The surface that the binder covered on SgcJ/EcaC family oxidoreductase, from Enterococcus, was mostly a face of β-strands, bordered by loops and a short helical stretch. It mixed nonpolar side chains with polar groups and exposed backbone. The binder, a 65-residue miniprotein, laid two helices across it. All structures and binding effects described here were computed, and none was measured.

The target sequence, possibly one domain of the protein: MKEEELLFNELQRSWIQRNPRDFAACFANDGTLIAFDGTYVKGKNEIYQYVQDLFQVEQDLLYQSVPVELKRLTPTIVLFRCHTGKTRRQTDHIVDERMAHLTLLLQKKAVWEIVLMQYTPAPFETYAKIRHAFQNGLGKSTD

The starting binder: SDKDEKLFYMQLQIRDLEEIIDMLEEVRDNSDDDEEAEDAQELVDAIKIILELNEEAYQALADSN

Here is the predicted structure of the unmutated complex.
């Protein structure tokens, strides 16, 4: 498994485990997170605080992401594109609200880091496509 | 309205993407390594695809009732 894919897995694991320190550690020091509602969060420490607050509010529902595309643009630059939605505790059943596209820009300097993580709210017309991607991704990814 | 606020947030996401494109173009233009400059250009092109997706989402929301 490539190092940049390990970083993506660590991001997902830290999110599922509700560990804000490990989540923020995935980012470059000046990394950027653009939230669903347009909130702009710049900086590893600011991202830590942002997700810490989210984990206090979201007790039962987690945003989950299903990869749609992984592009290796250079040996040191990778783009991940995912569909995202809220699910109840690792089910393949997502709720019909706040569906989004997730874009991750990864770059390797000394180590691989997230330079950009952007949630883009999905138009309502695309919800069926997102649900379909989750049914295929979540239902087939576990043994 | 909630719709107008959401459209505004989408414009913010677009603006931030444009800023990141500008930074990557700066790296491309100032790099002494041709491969790195080309890699940066490819990233600019990839982010422009994200920008197109955001503009499509903006238009779909703007047209919704």
């Amino acid at each position: 498994m490539k190092e940049e894919e390990l970083l993506f897995n660590e991001l997902q694991r830290s999110w599922i485990q509700r560990n804000p320190r490990d989540f923020a550690a995935c980012f470059a020091n000046d990394g950027t997170l653009i939230a669903f509602d347009g909130t702009y969060v710049k900086g590893k420490n600011e991202i830590y605080q942002y997700v810490q607050d989210l984990f206090q509010v979201e007790q039962d529902l987690l945003y989950q992401s299903v990869p749609v595309e992984l592009k290796r643009l250079t040996p040191t630059i990778v783009l991940f594109r995912c569909h995202t939605g809220k699910t109840r505790r690792q089910t393949d059943h997502i709720v019909d609200e706040r569906m989004a596209h997730l874009t991750l820009l990864l770059q390797k300097k000394a180590v691989w880091e997230i330079v950009l993580m952007q949630y883009t709210p999905a138009p309502f017309e695309t919800y069926a496509k997102i649900r379909h991607a989750f049914q295929n991704g979540l239902g087939k990814s576990t043994d | 309205s909630d719709k107008d606020e959401k459209l505004f947030y989408m414009q913010l996401q677009i603006r931030d993407l444009e800023e990141i494109i500008d930074m990557l173009e700066e790296v491309r233009d100032n790099s002494d390594d041709d491969e790195e400059a080309e890699d940066a250009q490819e990233l600019v092109d990839a982010i422009k695809i994200i920008l197109e997706l955001n503009e499509e989402a903006y238009q779909a929301l703007a047209d919704s009732n």

At the outset, the binder's first helix lay along target Ile34, Gly38 and Tyr40, with binder Gln13 hydrogen bonding to the backbone of target Ala35 and Tyr119. The second helix ran from target Thr74 past Leu105 to Pro123. Each variant was built on the current lead, the best design up to that point, and compared with it. All swaps were in the binder.

The first variant, Ala57Phe, was predicted to leave binding about the same. Alanine at this second-helix position already touched target Pro123, and the ring kept that contact while reaching target His101. The binder also shifted, gaining contacts at positions 42, 46 and 47 but parting its Leu43 from target Leu73. The added surface brought no clear benefit, and the starting design remained the lead.

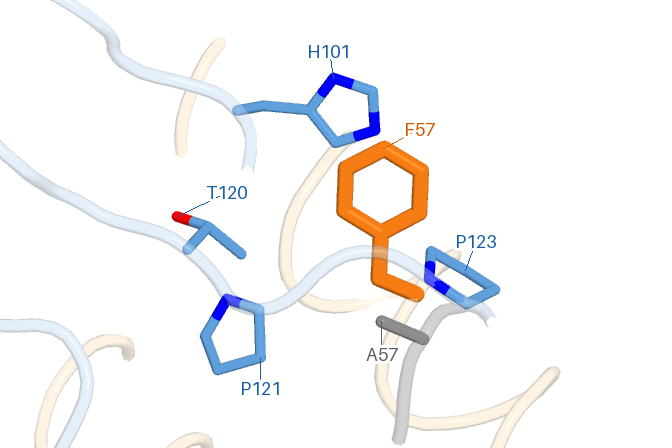
Ala57Phe near target His101, Thr120, Pro121 and Pro123, with the old side chain in gray, the new one in orange and target residues in blue. Each close-up shows one of several predicted models, with close polar atoms joined by dashes; the description keeps to bonds found in a majority of the models.

Lys6His + Ile47Phe was predicted to strengthen binding greatly. In the first helix, lysine had only grazed target Phe36 and Pro121, whereas histidine rested against both. In the second, isoleucine had made no consistent target contact, whereas phenylalanine met target Leu105, Val115 and Leu116. Both rings plausibly covered nonpolar surface that had been poorly used. The binder also moved, bringing its Met10 against target Thr120 and Pro121 and drawing its Leu17 away from target Gln118. Neither swap could be credited alone, and both were carried forward in the new lead.

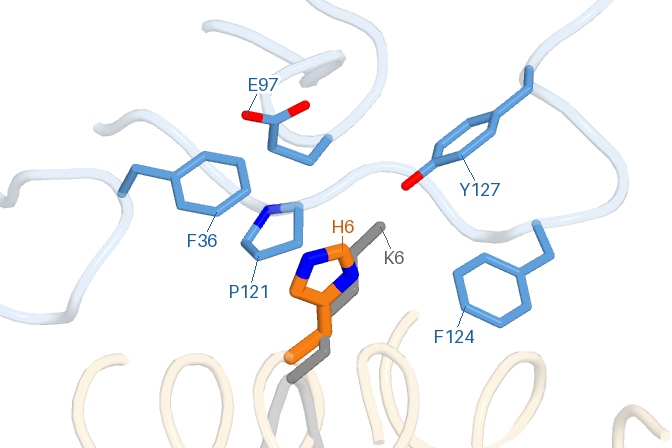
Lys6His near target Phe36, Glu97, Pro121, Phe124 and Tyr127, with the old binder superimposed on the new pose.

With Leu53Gln, predicted binding weakened sharply. This second-helix leucine had leaned on target Arg81, and glutamine formed a hydrogen bond to that residue instead. Elsewhere, binder Gln13 lost its hydrogen bonds to target Gln118 and Thr120, and binder Phe47 lost touch with target Val115. The new bond apparently could not make up for removing a nonpolar side chain and unsettling other parts of the interface. Leucine stayed.

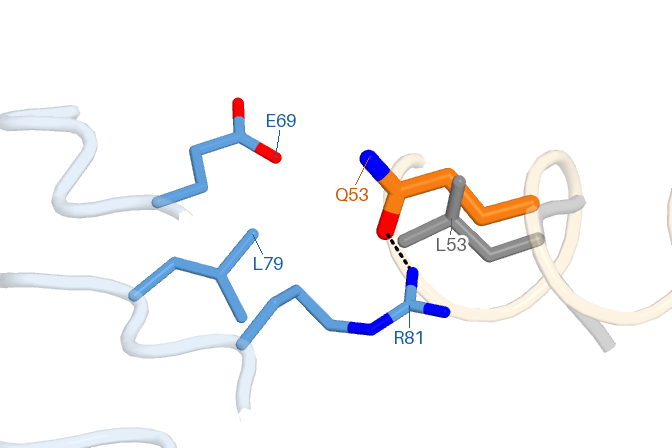
Leu53Gln beside target Glu69, Leu79 and Arg81.

Leu43Asp was also predicted to weaken binding severely. The leucine, in the second helix, had made only glancing contact with target Ile77, Leu105 and Gln107, yet with aspartate the binder could no longer be placed reliably on the target. A short, charged side chain may have been costly to shield from water beside this largely nonpolar patch, and aspartate also favors helices less than leucine does. The swap was dropped.

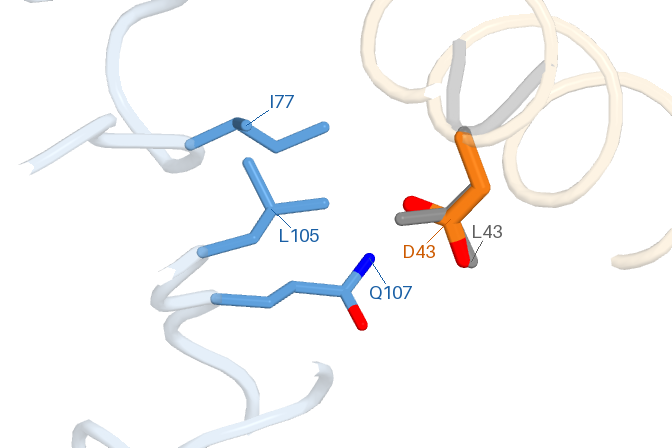
Leu43Asp near target Ile77, Leu105 and Gln107, with the variant superimposed on the earlier design's pose.

For Phe47Glu, the prediction was much weaker binding. The ring had sat against target Leu105, Val115 and Leu116, and the glutamate variant had no dependable binding position. None of those target side chains could compensate a negative charge, so glutamate probably both removed hydrophobic contact and added a cost of shedding water. The current lead kept phenylalanine.

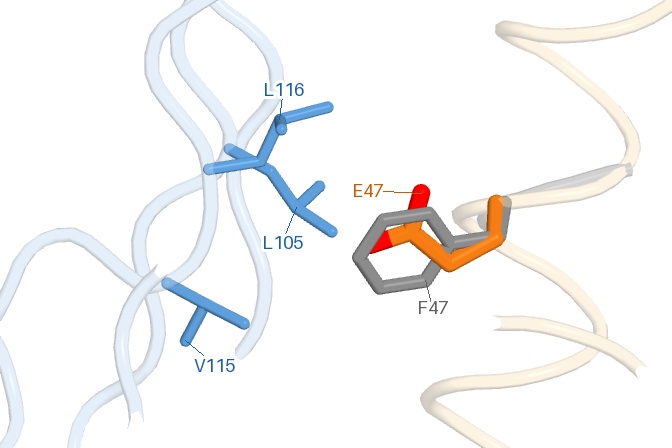
Phe47Glu near target Leu105, Val115 and Leu116, with the variant overlaid on the earlier design's pose.

The pair Ala46Trp + Asn54Tyr was predicted to weaken binding by a wide margin. In the current lead's second helix, Ala46 lay against target Leu105 and Asn54 hydrogen bonded to target Gln118. With both enlarged to aromatics, the arrangement of the complex became uncertain. Crowding at a close-fitting alanine, loss of the polar contact, or both could have been responsible. Neither swap was kept.

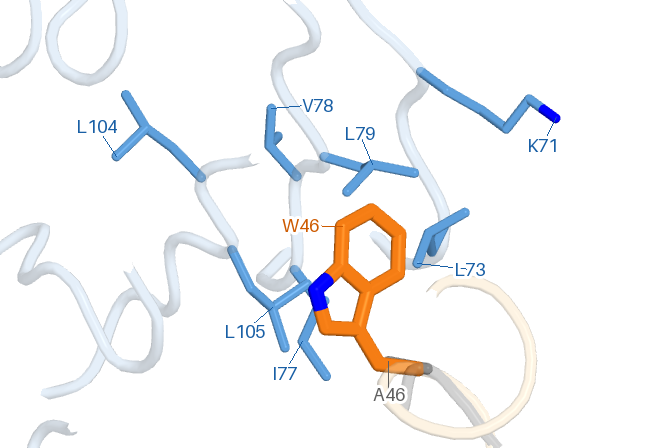
Ala46Trp near target Leu73, Ile77, Leu79 and Leu105, with the variant placed on the earlier design's pose.

Gln13Leu + Leu17Phe, both in the first helix, greatly weakened binding in the prediction. Binder Gln13 had hydrogen bonded to the backbone of target Ala35, Phe36 and Tyr119, as well as to Gln118 and Thr120, while binder Leu17 touched target Ile34. No trustworthy complex emerged for the variant. A leucine side chain cannot form hydrogen bonds, which made loss of the glutamine network a likely cause, although the larger ring at position 17 may have contributed. The lead was unchanged.

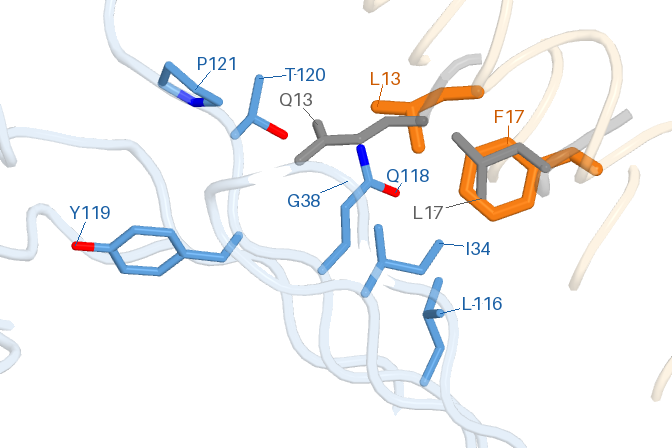
Gln13Leu + Leu17Phe near target Ile34, Gly38, Gln118, Tyr119 and Thr120.

Glu42Met + Leu43Thr was predicted to weaken binding substantially. These second-helix neighbors had only brushed the target, Glu42 at Thr74, Thr76 and Ile77, and Leu43 at Ile77, Leu105 and Gln107. After the swaps, the binder's placement was unresolved. The result echoed Leu43Asp, suggesting that a smaller, more polar residue suited position 43 poorly, but the methionine's share could not be separated. Both swaps were discarded.

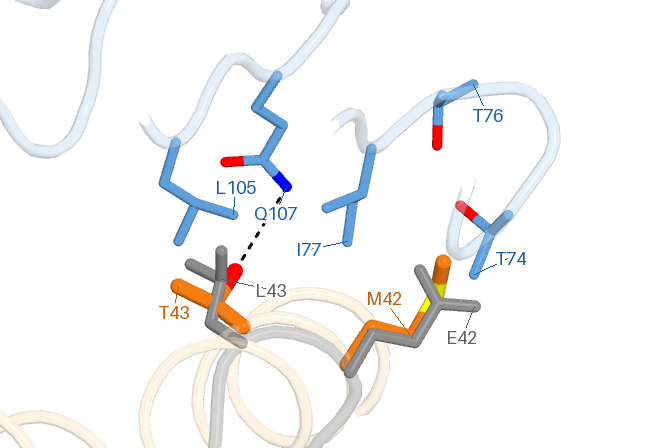
Glu42Met + Leu43Thr near target Thr74, Thr76, Ile77, Leu105 and Gln107.

Leu61Gln was predicted to strengthen binding. Near the end of the second helix, leucine had touched target Phe124. Glutamine preserved that contact, reached target Pro123 and hydrogen bonded to the Phe124 backbone. Binder Ala57 also settled against Pro123, although binder Met10 left target Thr120. Glutamine probably suited this edge because its methylene groups could lie against the rings while its amide satisfied exposed backbone. This variant became the current lead.

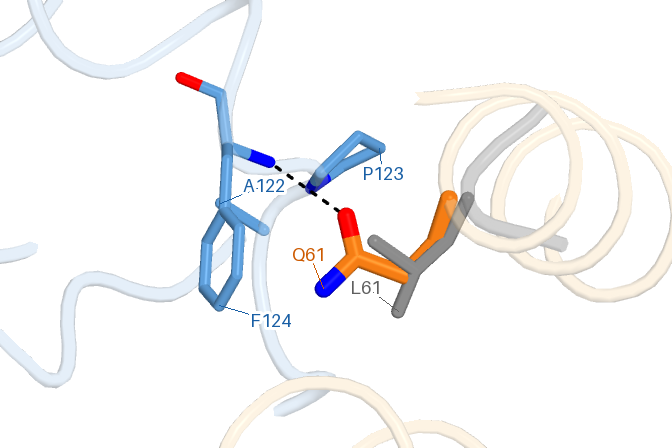
Leu61Gln beside target Ala122, Pro123 and Phe124.

Ala46Tyr was predicted to weaken binding drastically. Where the alanine methyl group had fitted against target Leu105, tyrosine left the binder without a well-defined position. This time the swap stood alone, so an aromatic at position 46 was enough to do the damage. Together with the earlier tryptophan variant, it suggested that the helix passed too close to the strands here to admit a large ring. Alanine was retained.

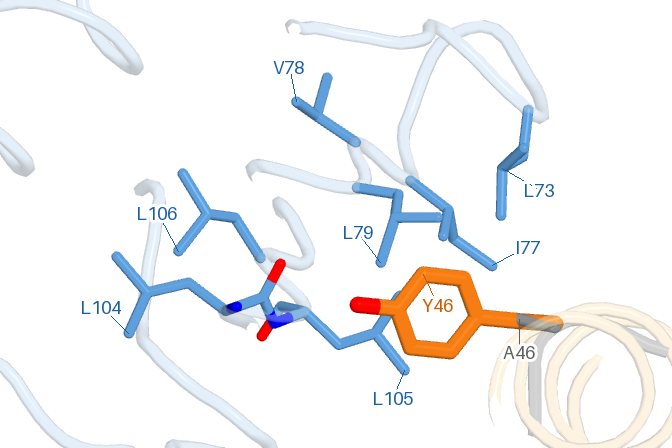
Ala46Tyr near target Leu73, Ile77, Leu79 and Leu105, with the variant overlaid on the earlier design's pose.

Asp16His brought a predicted strengthening of binding. In the current lead, this first-helix aspartate touched only target Tyr40. Histidine kept that contact, added target Ile34 and hydrogen bonded to the backbone of target Gly38, while binder Gln13 eased its packing against target Gln118. A ring with polar nitrogens seemed well matched to a spot that offered both nonpolar side chains and accessible backbone. The swap was carried forward into a new lead.

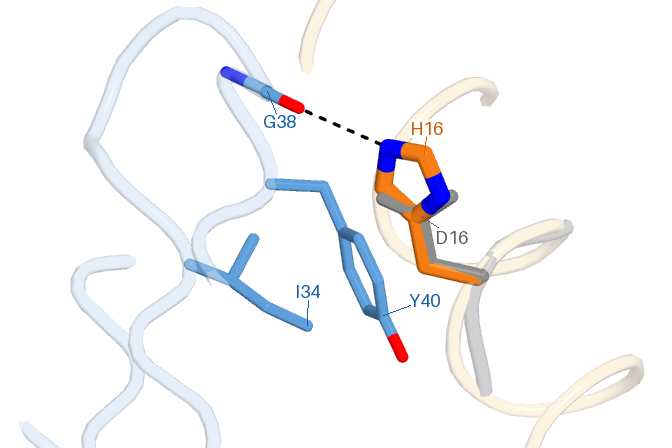
Asp16His beside target Ile34, Gly38 and Tyr40.

Asn54Gln made little difference to predicted binding. The longer amide kept the hydrogen bond to target Gln118 and also touched and bonded to target Thr120. However, binder Gln13 lost its bonds to those same residues, so the two helices appeared to trade partners without a net gain. Contact with target Phe124 likewise passed from binder His6 to Lys3. Asparagine stayed.

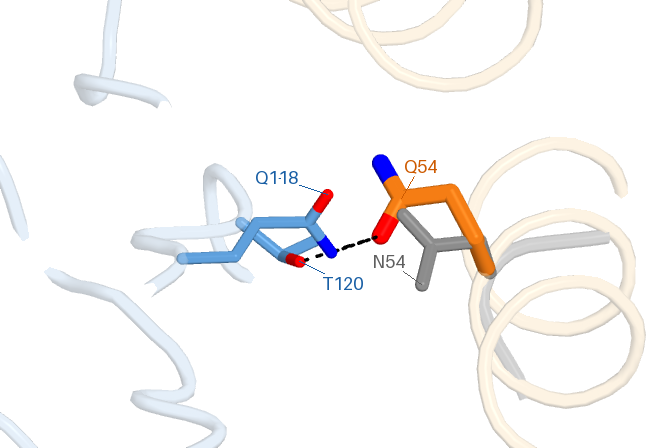
Asn54Gln beside target Gln118 and Thr120.

With Leu53Val, binding was predicted to be essentially unchanged. The shorter valine only skimmed target Arg81, against which leucine had rested. Set beside the glutamine result, this suggested that nonpolar character mattered more at position 53 than close contact with the arginine. The current lead stood.

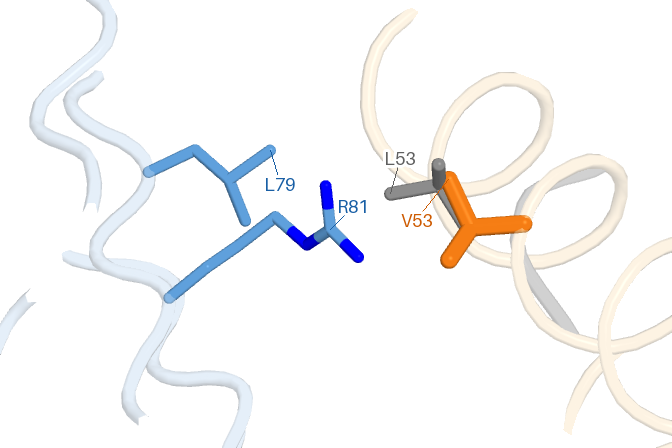
Leu53Val beside target Leu79 and Arg81.

Tyr9Trp neither strengthened nor weakened predicted binding appreciably. The first-helix tyrosine lay against target Phe36, Asp37 and Pro121. Tryptophan held these contacts and extended to target Arg98, while binder Glu42 slipped away from target Thr74. Either aromatic apparently covered the useful part of this loop surface, and tyrosine was kept.

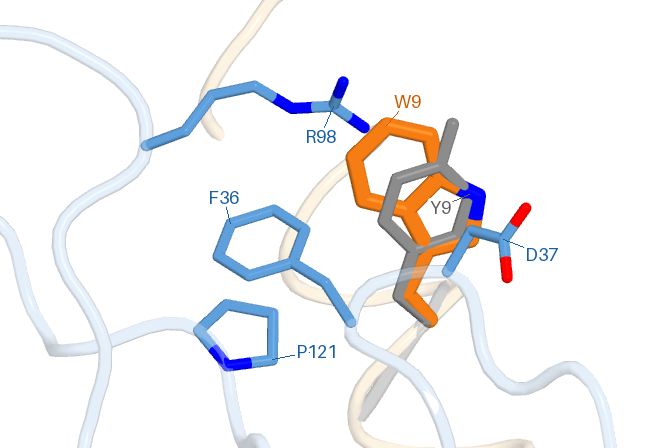
Tyr9Trp near target Phe36, Asp37, Arg98 and Pro121.

Glu42Tyr was predicted to bind about as well as the current lead. Tyrosine touched target Thr74 just as glutamate had. Binder Lys3 replaced His6 against target Phe124, and binder Leu43 lost contact with target Gln107. Position 42 thus seemed not to need its charge, which pointed toward threonine as the likelier problem in Glu42Met + Leu43Thr, without proving it. The swap was not adopted.

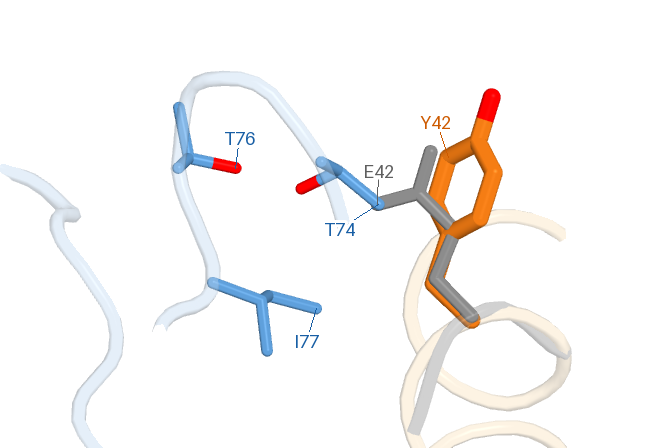
Glu42Tyr near target Thr74, Thr76 and Ile77.

Phe47Met left predicted binding roughly level. Methionine maintained contact with target Leu105 and Leu116 but gave up Val115. Given the glutamate result, the patch appeared to call for a nonpolar side chain with enough reach, though not necessarily an aromatic one. Phenylalanine remained in the lead.

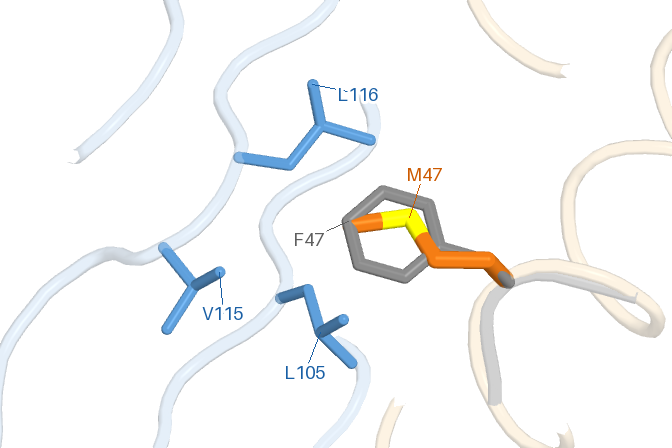
Phe47Met beside target Leu105, Val115 and Leu116.

For Leu53Ile, no meaningful change in binding was predicted. Isoleucine rested against target Arg81 much as leucine did. As with valine, branching close to the backbone was tolerated, consistent with a position sensitive mainly to polarity. Leucine was kept.

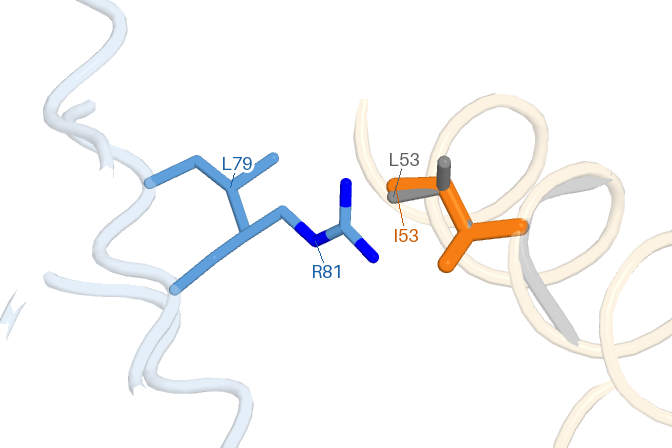
Leu53Ile beside target Leu79 and Arg81.

The best design overall carried Lys6His + Asp16His + Ile47Phe + Leu61Gln. It was predicted to bind far more strongly than the starting binder, and its interface was modelled with confidence.

The final binder: SDKDEHLFYMQLQIRHLEEIIDMLEEVRDNSDDDEEAEDAQELVDAFKIILELNEEAYQAQADSN

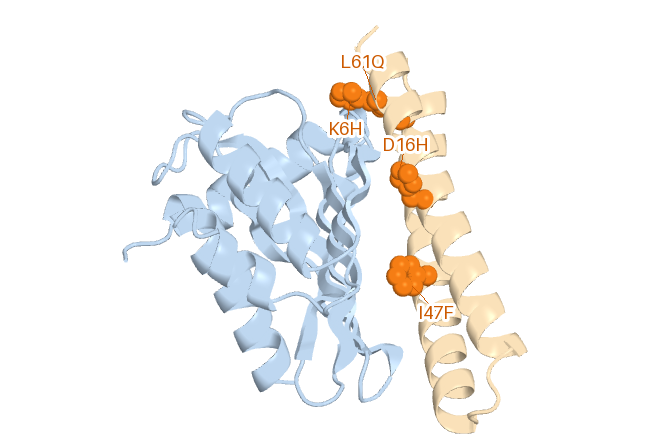
The whole final complex, with the target in pale blue, the binder in pale orange and side chains that differ from the start as orange spheres.

Along the first helix, the predictions favored rings at binder positions 6 and 9 against target Phe36 and Pro121, although His6 was introduced only together with Phe47. They favored histidine at 16, covering target Ile34 and Tyr40 while bonding to the Gly38 backbone. Between these sat binder Gln13, whose hydrogen bonds to the target's backbone, Gln118 and Thr120 appeared worth preserving.

Along the second helix, the predictions favored leucine at 43, a small residue at 46, and phenylalanine or methionine at 47. With binder Ile50, these covered the nonpolar strand surface around target Leu105 and Leu116. Position 53 accepted leucine, isoleucine or valine, position 54 either amide beside target Gln118, and position 61 did better with a glutamine that reached the Phe124 backbone. The choices to avoid were a negative charge at 43 or 47, a large aromatic at 46 and glutamine at 53, while extra bulk at 9, 42 or 57 offered no predicted gain. The favored binder kept the central patch nonpolar and closely fitted, and placed its added hydrogen bonds where the target exposed backbone.